Designing a nanobody against a lysine-2,3-aminomutase C-terminal domain-containing protein

The target is a lysine-2,3-aminomutase C-terminal domain-containing protein from Spirochaetia.

Target sequence: MLKKHKSAPIYLFTQFNHPREITKESTAAIACFVDAGIPAMNQTVLLKGINDSVDTLVQLMQQLVSIRVKPYYLFQGDLVGGTSHFRVPLERGLELEQALRQQLSGLAMPVYAVDLPEGGGKVPLGRTYLEGRDESGAWIFRTADGDKRTYVDP

Starting nanobody, numbered sequentially along the chain: EVQLVESGGGLVQPGGSLRLSCAASGRTFSKRGMAWFRQAPGQEREFVAGISSNGRNTLYADSVRGRFTNSRDNSKNTLYLQMNSLRAEDTAVYYCAALPAGIFMVSVLQPGYAYWGQGTLVTVSS

The predicted pose of the binder on its target:
């Protein structure tokens, strides 16, 4: 049936913002799609007072992977619009992203991003771990734990 | 849980138009991809049209593309199917179907739909 109507790959997109939105019904529906060869991907919106904690986001991302849904985006809320009541400060979102990266596998880690106004597009967010070069040309990194490391080019 | 109730079916001449409605209960309508399916006598139920939770993405069976328009009004918890240029082969019971909350894209895959209405009969006949 699905291949009969397909002119391009079909992907299943979900928006689960909290672990309790993943129910028996949604799990069963997702299994039907994934078993039929339709990949599933999830978008989460960062929402103050709902999912703005490390424990909640870790649980969510791990549960998504367990039901074969790839965490895709974690969105910072819009800069403009009627949902400002739920917006998490950007500095807090950056702290959450860093903590998630320390605790999640690469498969479970979403891309933290913001949709910039006036057609600026979706821009990845995250703290920079690359700080520059020393005088010898070695790259300087600051790990998530704050430790300095160097990387020498070939 | 969500309850779905279709309305707007009836008898119409070939070339005519009908607008079907599907009223949904509860507070999760805006979080669900929705679809219309139909079943003619002696036939398997078939996909007609799907629409994403925010209404921006639609998918149509080849047999209805260009003639039917699927839309939704999330403020009224209502899904619509505008059927134009109706043909005898469009005669069927039309069903409204909903994906579980949180699945917002359309799908032609019938087993993934968790909730179904009781259907509304559309008859296209001279």
């Amino acid at each position: 049936m699905l291949k009969k109507h397909k002119s391009a790959p079909i992907y299943l997109f979900t928006q689960f913002n909290h672990p309790r939105e993943i129910t028996k019904e949604s799990t069963a529906a997702i299994a039907c799609f994934v078993d039929a060869g339709i990949p599933a991907m999830n978008q989460t919106v960062l929402l103050k007072g709902i999912n703005d904690s490390v424990d909640t986001l870790v649980q969510l991302m791990q549960q998504l992977v367990s039901i074969r849904v790839k965490p895709y985006y974690l969105f910072q809320g819009d800069l403009v619009g009627g949902t400002s009541h739920f917006r998490v400060p950007l500095e807090r979102g950056l702290e959450l992203e860093q903590a998630l990266r320390q605790q999640l596998s690469g498969l479970a880690m979403p891309v933290y991003a913001v949709d910039l106004p006036e057609g600026g597009g979706k821009v990845p967010l995250g703290r920079t771990y690359l700080e520059g070069r020393d005088e010898s040309g070695a790259w300087i990194f600051r790990t998530a734990d704050g430790d300095k490391r160097t990387y020498v080019d070939p | 849980e969500v309850q779905l109730v279709e309305s707007g079916g009836g008898l119409v001449q070939p070339g005519g138009s009908l607008r079907l409605s599907c009223a949904a209960s509860g507070r999760t309508f805006s979080k669900r991809g929705m679809a219309w399916f139909r079943q003619a006598p002696g036939q398997e139920r078939e996909f007609v049209a799907g629409i994403s939770s925010n209404g921006r993405n639609t998918l149509y069976a080849d047999s209805v593309r260009g003639r039917f328009t699927n839309s939704r009004d999330n403020s009224k918890n209502t899904l619509y199917l505008q059927m134009n240029s109706l043909r005898a082969e469009d005669t069927a019971v039309y069903y409204c179907a909903a994906l579980p909350a949180g699945i917002f894209m359309v799908s032609v895959l019938q087993p993934g739909y968790a909730y179904w209405g009781q259907g509304t009969l559309v008859t296209v006949s001279s």

Nothing here is measured in the lab: the structures and the outcomes are all computed predictions.

The first candidate carries P100R+Y115K, and predicted affinity decreases. Both positions are in the nanobody's CDR3. In the starting design, P100 rests against E25, S26 and A29 on a target helix, while Y115 only grazes E25. Two positive charges might seem a good match for that glutamate, but the variant cannot be placed reliably on the target. Long, flexible side chains may be a poor exchange for the compact proline and the aromatic ring, though the two effects cannot be separated.

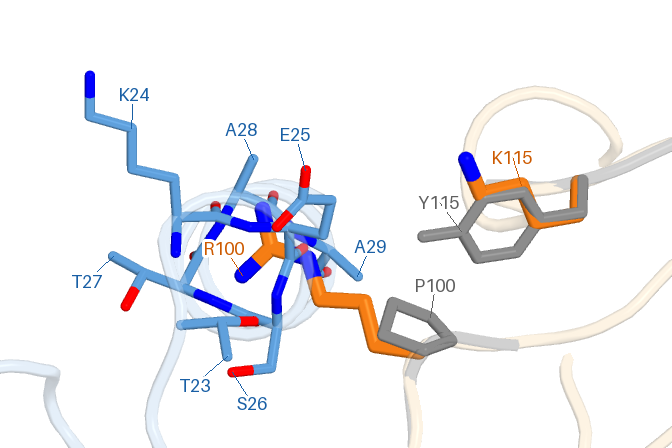
P100R+Y115K laid onto the earlier design's pose near target E25, S26 and A29, with old side chains in gray, new ones in orange and target residues in blue. These views use one predicted model apiece and draw its polar contacts as dashes; the text counts only contacts that most of the models share.

P100M+P111F is predicted to diminish binding sharply. It removes two CDR3 prolines, the one on the helix and another that lightly touches target C32, and no dependable arrangement of the complex emerges. Proline restricts the backbone, so the loop may lose a shape that extra hydrophobic surface cannot make up for.

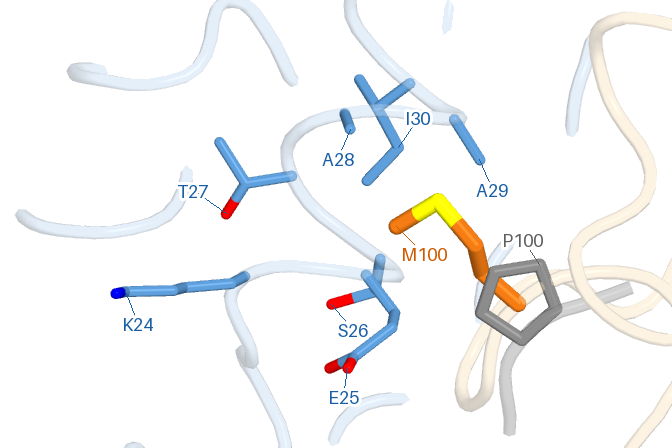
P100M laid onto the earlier design's pose, beside target E25, S26, A29 and I30.

With G112Y alone, the nanobody is a much poorer predicted binder. G112 in CDR3 just brushes A29 and F33 of the target helix, and with tyrosine there the docking becomes uncertain. Perhaps there is no room for a large side chain, or the loop needs backbone angles that glycine adopts most easily.

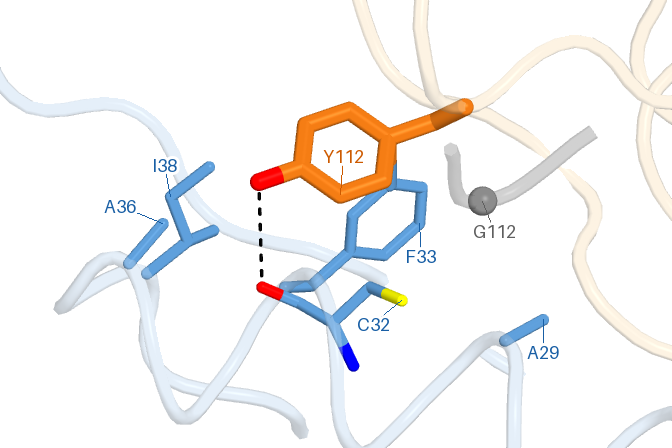
G112Y with target A29, C32, F33, A36 and I38.

Predicted affinity decreases with A101M. This CDR3 alanine makes only glancing contact with target F16 and S26, which could suggest a gap to fill. Yet the methionine variant has no well-defined position on the target, a hint that added bulk is unwelcome here.

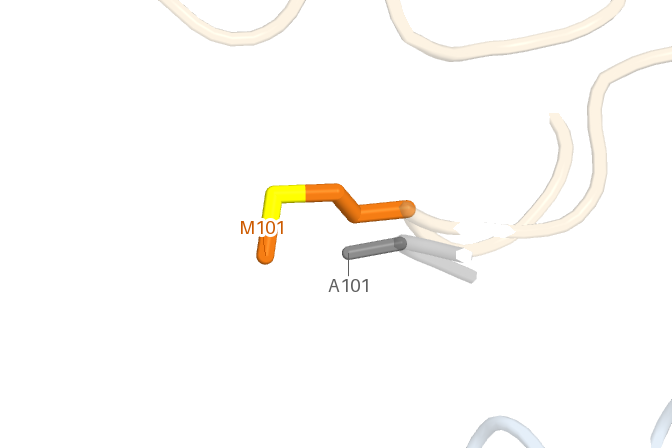
A101M, with no target residue close enough to be drawn.

The pair P100F+G102M gives a large decrease in predicted affinity. G102 in CDR3 makes a backbone-to-backbone hydrogen bond with Q15 on a target strand, so this candidate alters the loop's hold on both helix and strand. The resulting model is too uncertain to show which substitution does the harm.

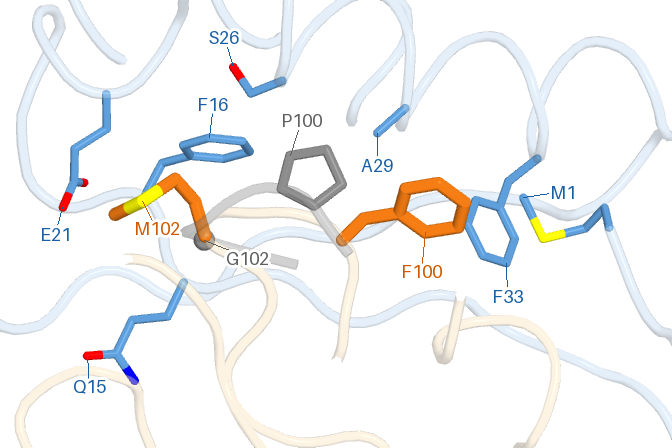
P100F+G102M with target Q15, F16, S26 and A29 among the surrounding residues.

G102N+Y115W makes a poorer predicted binder. Asparagine is often a tolerable replacement for glycine, and tryptophan keeps position 115 aromatic, but neither the bond to target Q15 nor the light touch on E25 can be confirmed in the uncertain complex. The close approach of the two backbones may favor glycine at 102, although the tryptophan could also be responsible.

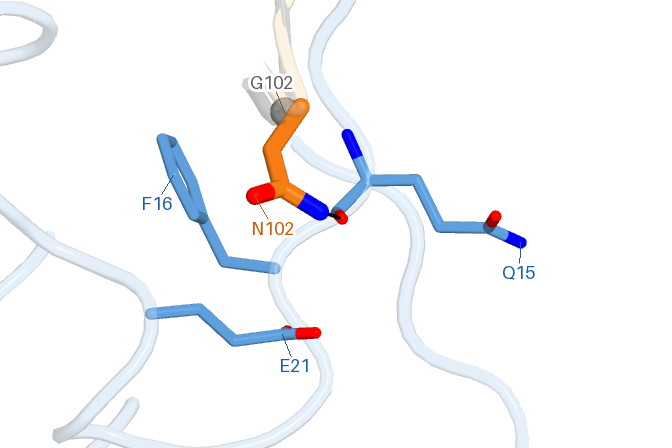
G102N beside target Q15, F16 and E21.

G102S+F104G is predicted to diminish binding greatly. F104 is central to the CDR3 contact with the strand: its backbone hydrogen-bonds to that of target F13, and it lies against F13, T14, Q15 and Q43. Glycine removes the side chain and loosens the backbone just as position 102 gains a side chain. Plausibly the strand pairing suffers, since the prediction no longer settles on a binding mode.

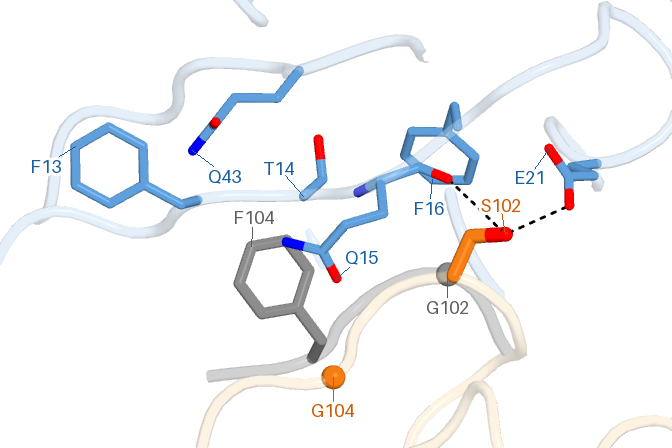
G102S+F104G with target F13, T14, Q15, F16, E21 and Q43.

Predicted affinity also decreases steeply for F104Q+G112I, again without a trustworthy model of the complex. Glutamine puts a polar amide where the phenyl ring covered the target strand, and isoleucine puts a branched side chain where glycine approached target A29 and F33. The result fits the G112Y candidate, so it says little about the glutamine by itself.

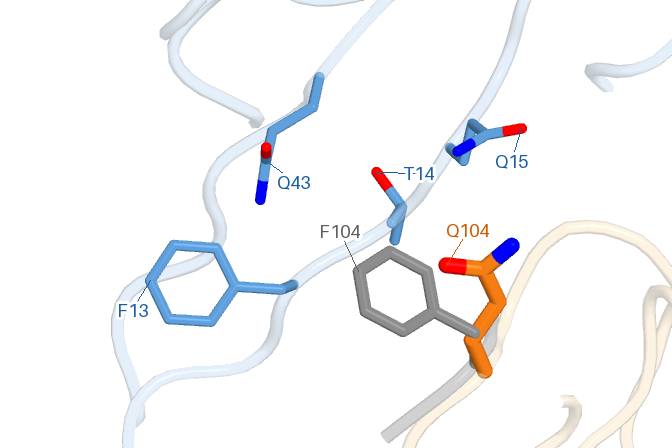
F104Q beside target F13, T14, Q15 and Q43.

S107R yields a far poorer predicted binder. The small CDR3 serine sits against target F33, as do the nanobody's L99 and L109. Arginine can stack on aromatic rings, but here the nanobody loses its clear placement. A long, charged side chain probably fits badly into this largely hydrophobic cluster.

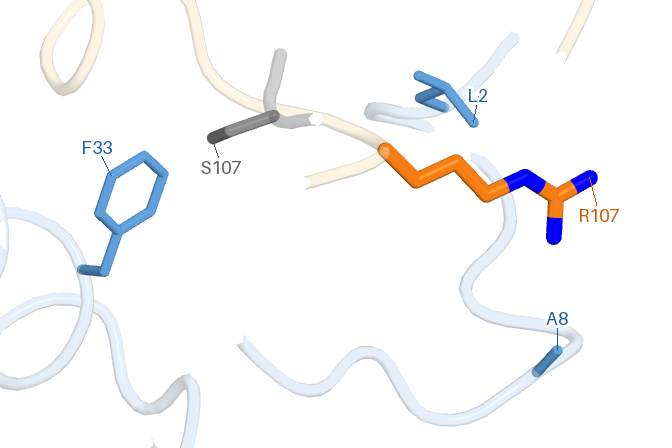
S107R with target L2, A8 and F33.

With P100E, predicted affinity decreases greatly, and the docking is again unresolved. The substitution takes away the ring that met target E25, S26 and A29 and brings a negative charge near E25. Repulsion may contribute, but candidates with arginine, methionine and phenylalanine here also lose ground, albeit with a second substitution each. The simplest common reading is that the proline itself matters.

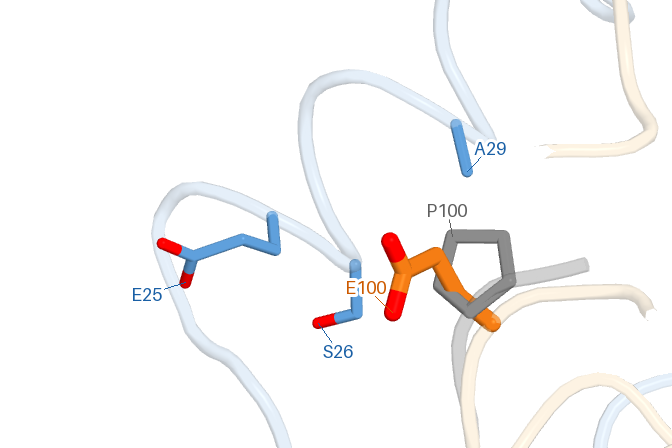
P100E beside target E25, S26 and A29.

V108P+L109I is predicted to boost binding, and it replaces the starting nanobody as the best design so far. In CDR3, V108 had no consistent target contact, whereas P108 meets target I10. I109 keeps the leucine's contact with F33 and also reaches I38. Farther along the loop, A114 and Y115 now rest against target E25, Y115 hydrogen-bonds to it, and the nanobody's E1 no longer sits near that like charge. A stiffer, slightly reseated loop could account for these gains, but neither substitution can be credited alone.

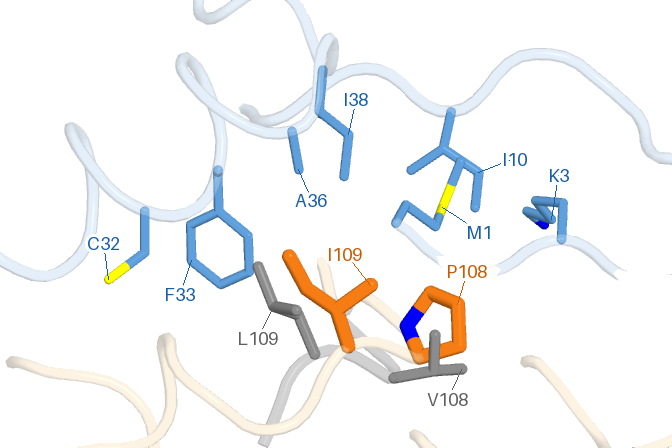
V108P+L109I with target I10, C32, F33, A36 and I38 among the nearby residues.

Adding M105T to that design leaves predicted affinity essentially unchanged, so it is not kept at this point. M105 in CDR3 lies against target F13. Threonine preserves that contact, adds L12 and hydrogen-bonds to the F13 backbone, while the nanobody's P108 picks up target H5. These gains may simply balance the loss of methionine's longer hydrophobic side chain.

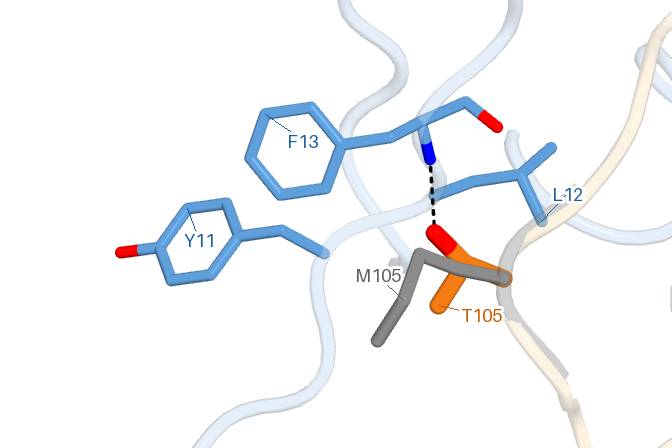
M105T beside target Y11, L12 and F13.

M105V, on the same background, is a poorer predicted binder. Valine still touches target F13, and P108 again reaches H5, but the L12 contact and the hydrogen bond seen with threonine are absent. Since valine and threonine are nearly the same shape, the comparison suggests that the hydroxyl compensates for shortening the side chain.

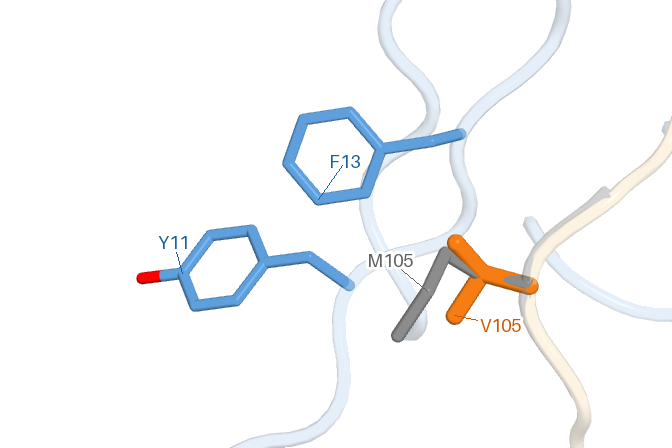
M105V beside target Y11 and F13.

Predicted affinity increases with F104I, which joins V108P+L109I in the best design so far. Isoleucine keeps the backbone hydrogen bond to target F13 and the contacts with F13, T14 and Q15, while giving up Q43. The contacts alone therefore do not explain the gain. One possibility is that a β-branched hydrophobic residue favors the extended backbone needed for strand pairing while still covering the surface, which glycine and glutamine would do less well.

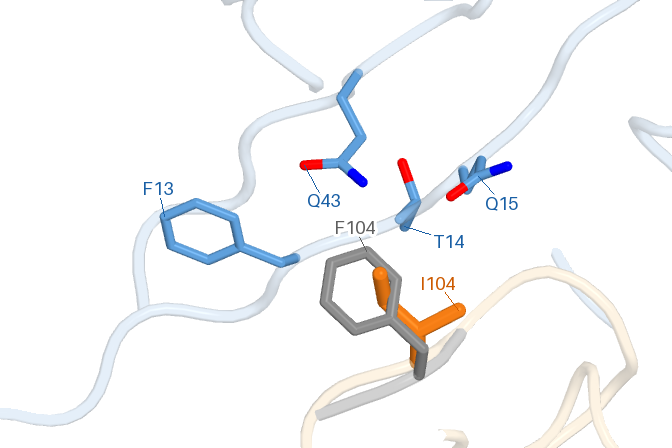
F104I with target F13, T14, Q15 and Q43.

A101I is predicted to diminish binding and is left behind. Like the alanine, isoleucine only skims target F16 and S26, so its extra size buys no new contact. The cause of the loss is not evident, but together with A101M it suggests that this position is best kept small.

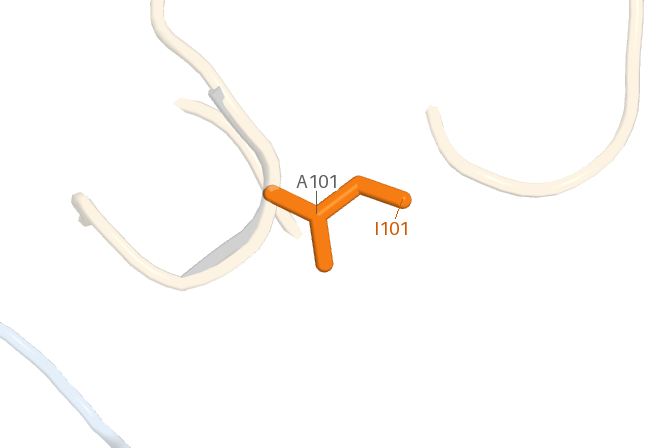
A101I, with no target residue near enough to be drawn.

L59W+M105T makes a better predicted binder, and both substitutions are kept. L59 in CDR2 had no stable contact, whereas W59 lies against P9 in a target loop, a familiar pairing of aromatic ring and proline. In the preceding best design, M105 touches target F13 and pairs with it backbone to backbone; T105 also touches F13 and hydrogen-bonds to its backbone. The nanobody's I109 gains target A36, while P108 loses I10. The earlier neutral result for M105T points toward the tryptophan, but that comparison predates F104I, and L59W is never tried alone.

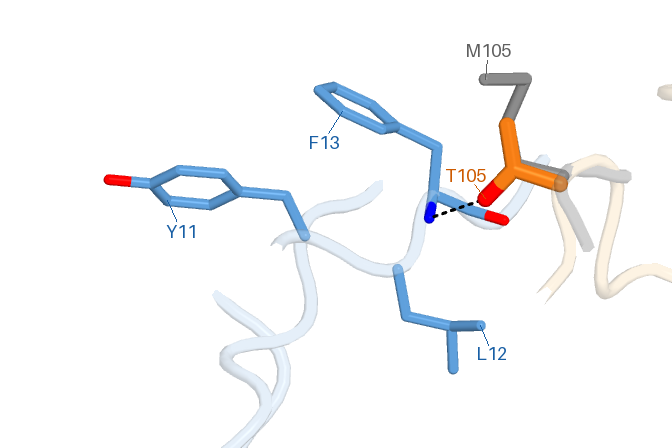
M105T, from the L59W+M105T candidate, beside target Y11, L12 and F13.

This design, carrying L59W+F104I+M105T+V108P+L109I, is the best overall. It is a far better predicted binder than the start, with a confidently modelled interface.

Final sequence: EVQLVESGGGLVQPGGSLRLSCAASGRTFSKRGMAWFRQAPGQEREFVAGISSNGRNTWYADSVRGRFTNSRDNSKNTLYLQMNSLRAEDTAVYYCAALPAGIITVSPIQPGYAYWGQGTLVTVSS

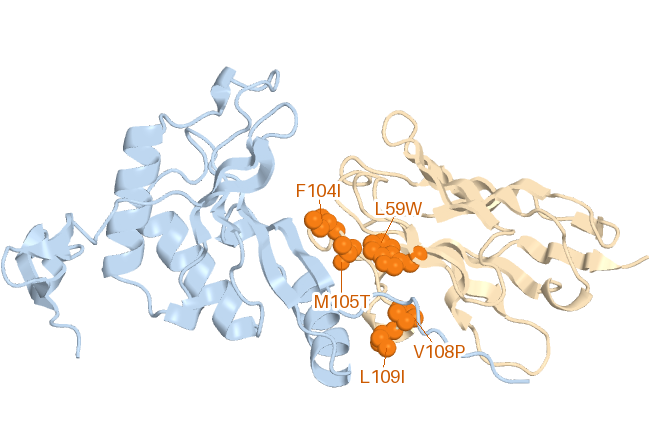
The whole final complex, with the target in pale blue, the nanobody in pale orange and the side chains that differ from the start as orange spheres.

The predictions favor a CDR3 that holds the target's strand and helix together. Along the strand, G102 and I104 make backbone hydrogen bonds to target Q15 and F13, and I103 contacts target L12 and I30. Position 104 does best with a branched hydrophobic side chain, and 105 accepts methionine or a hydrogen-bonding threonine more readily than valine. On the helix, the favored arrangement has P100 against target E25, S26 and A29, with L99, a small S107 and I109 around target F33. P111 meets target C32, and A114 and Y115 cover E25, with the tyrosine supplying a hydrogen bond.

At the edge of the site, the best model engages a target loop, with W59 on P9, P108 on A8, and the framework residues Y60 and R65 hydrogen-bonding to S7. The predictions argue against replacing P100, enlarging A101 or G112, and putting arginine at 107. From paired substitutions only, they also caution against replacing G102, P111 or Y115, or using glycine or glutamine at 104. Overall, they favor compact, shape-preserving residues in CDR3 over added bulk or charge.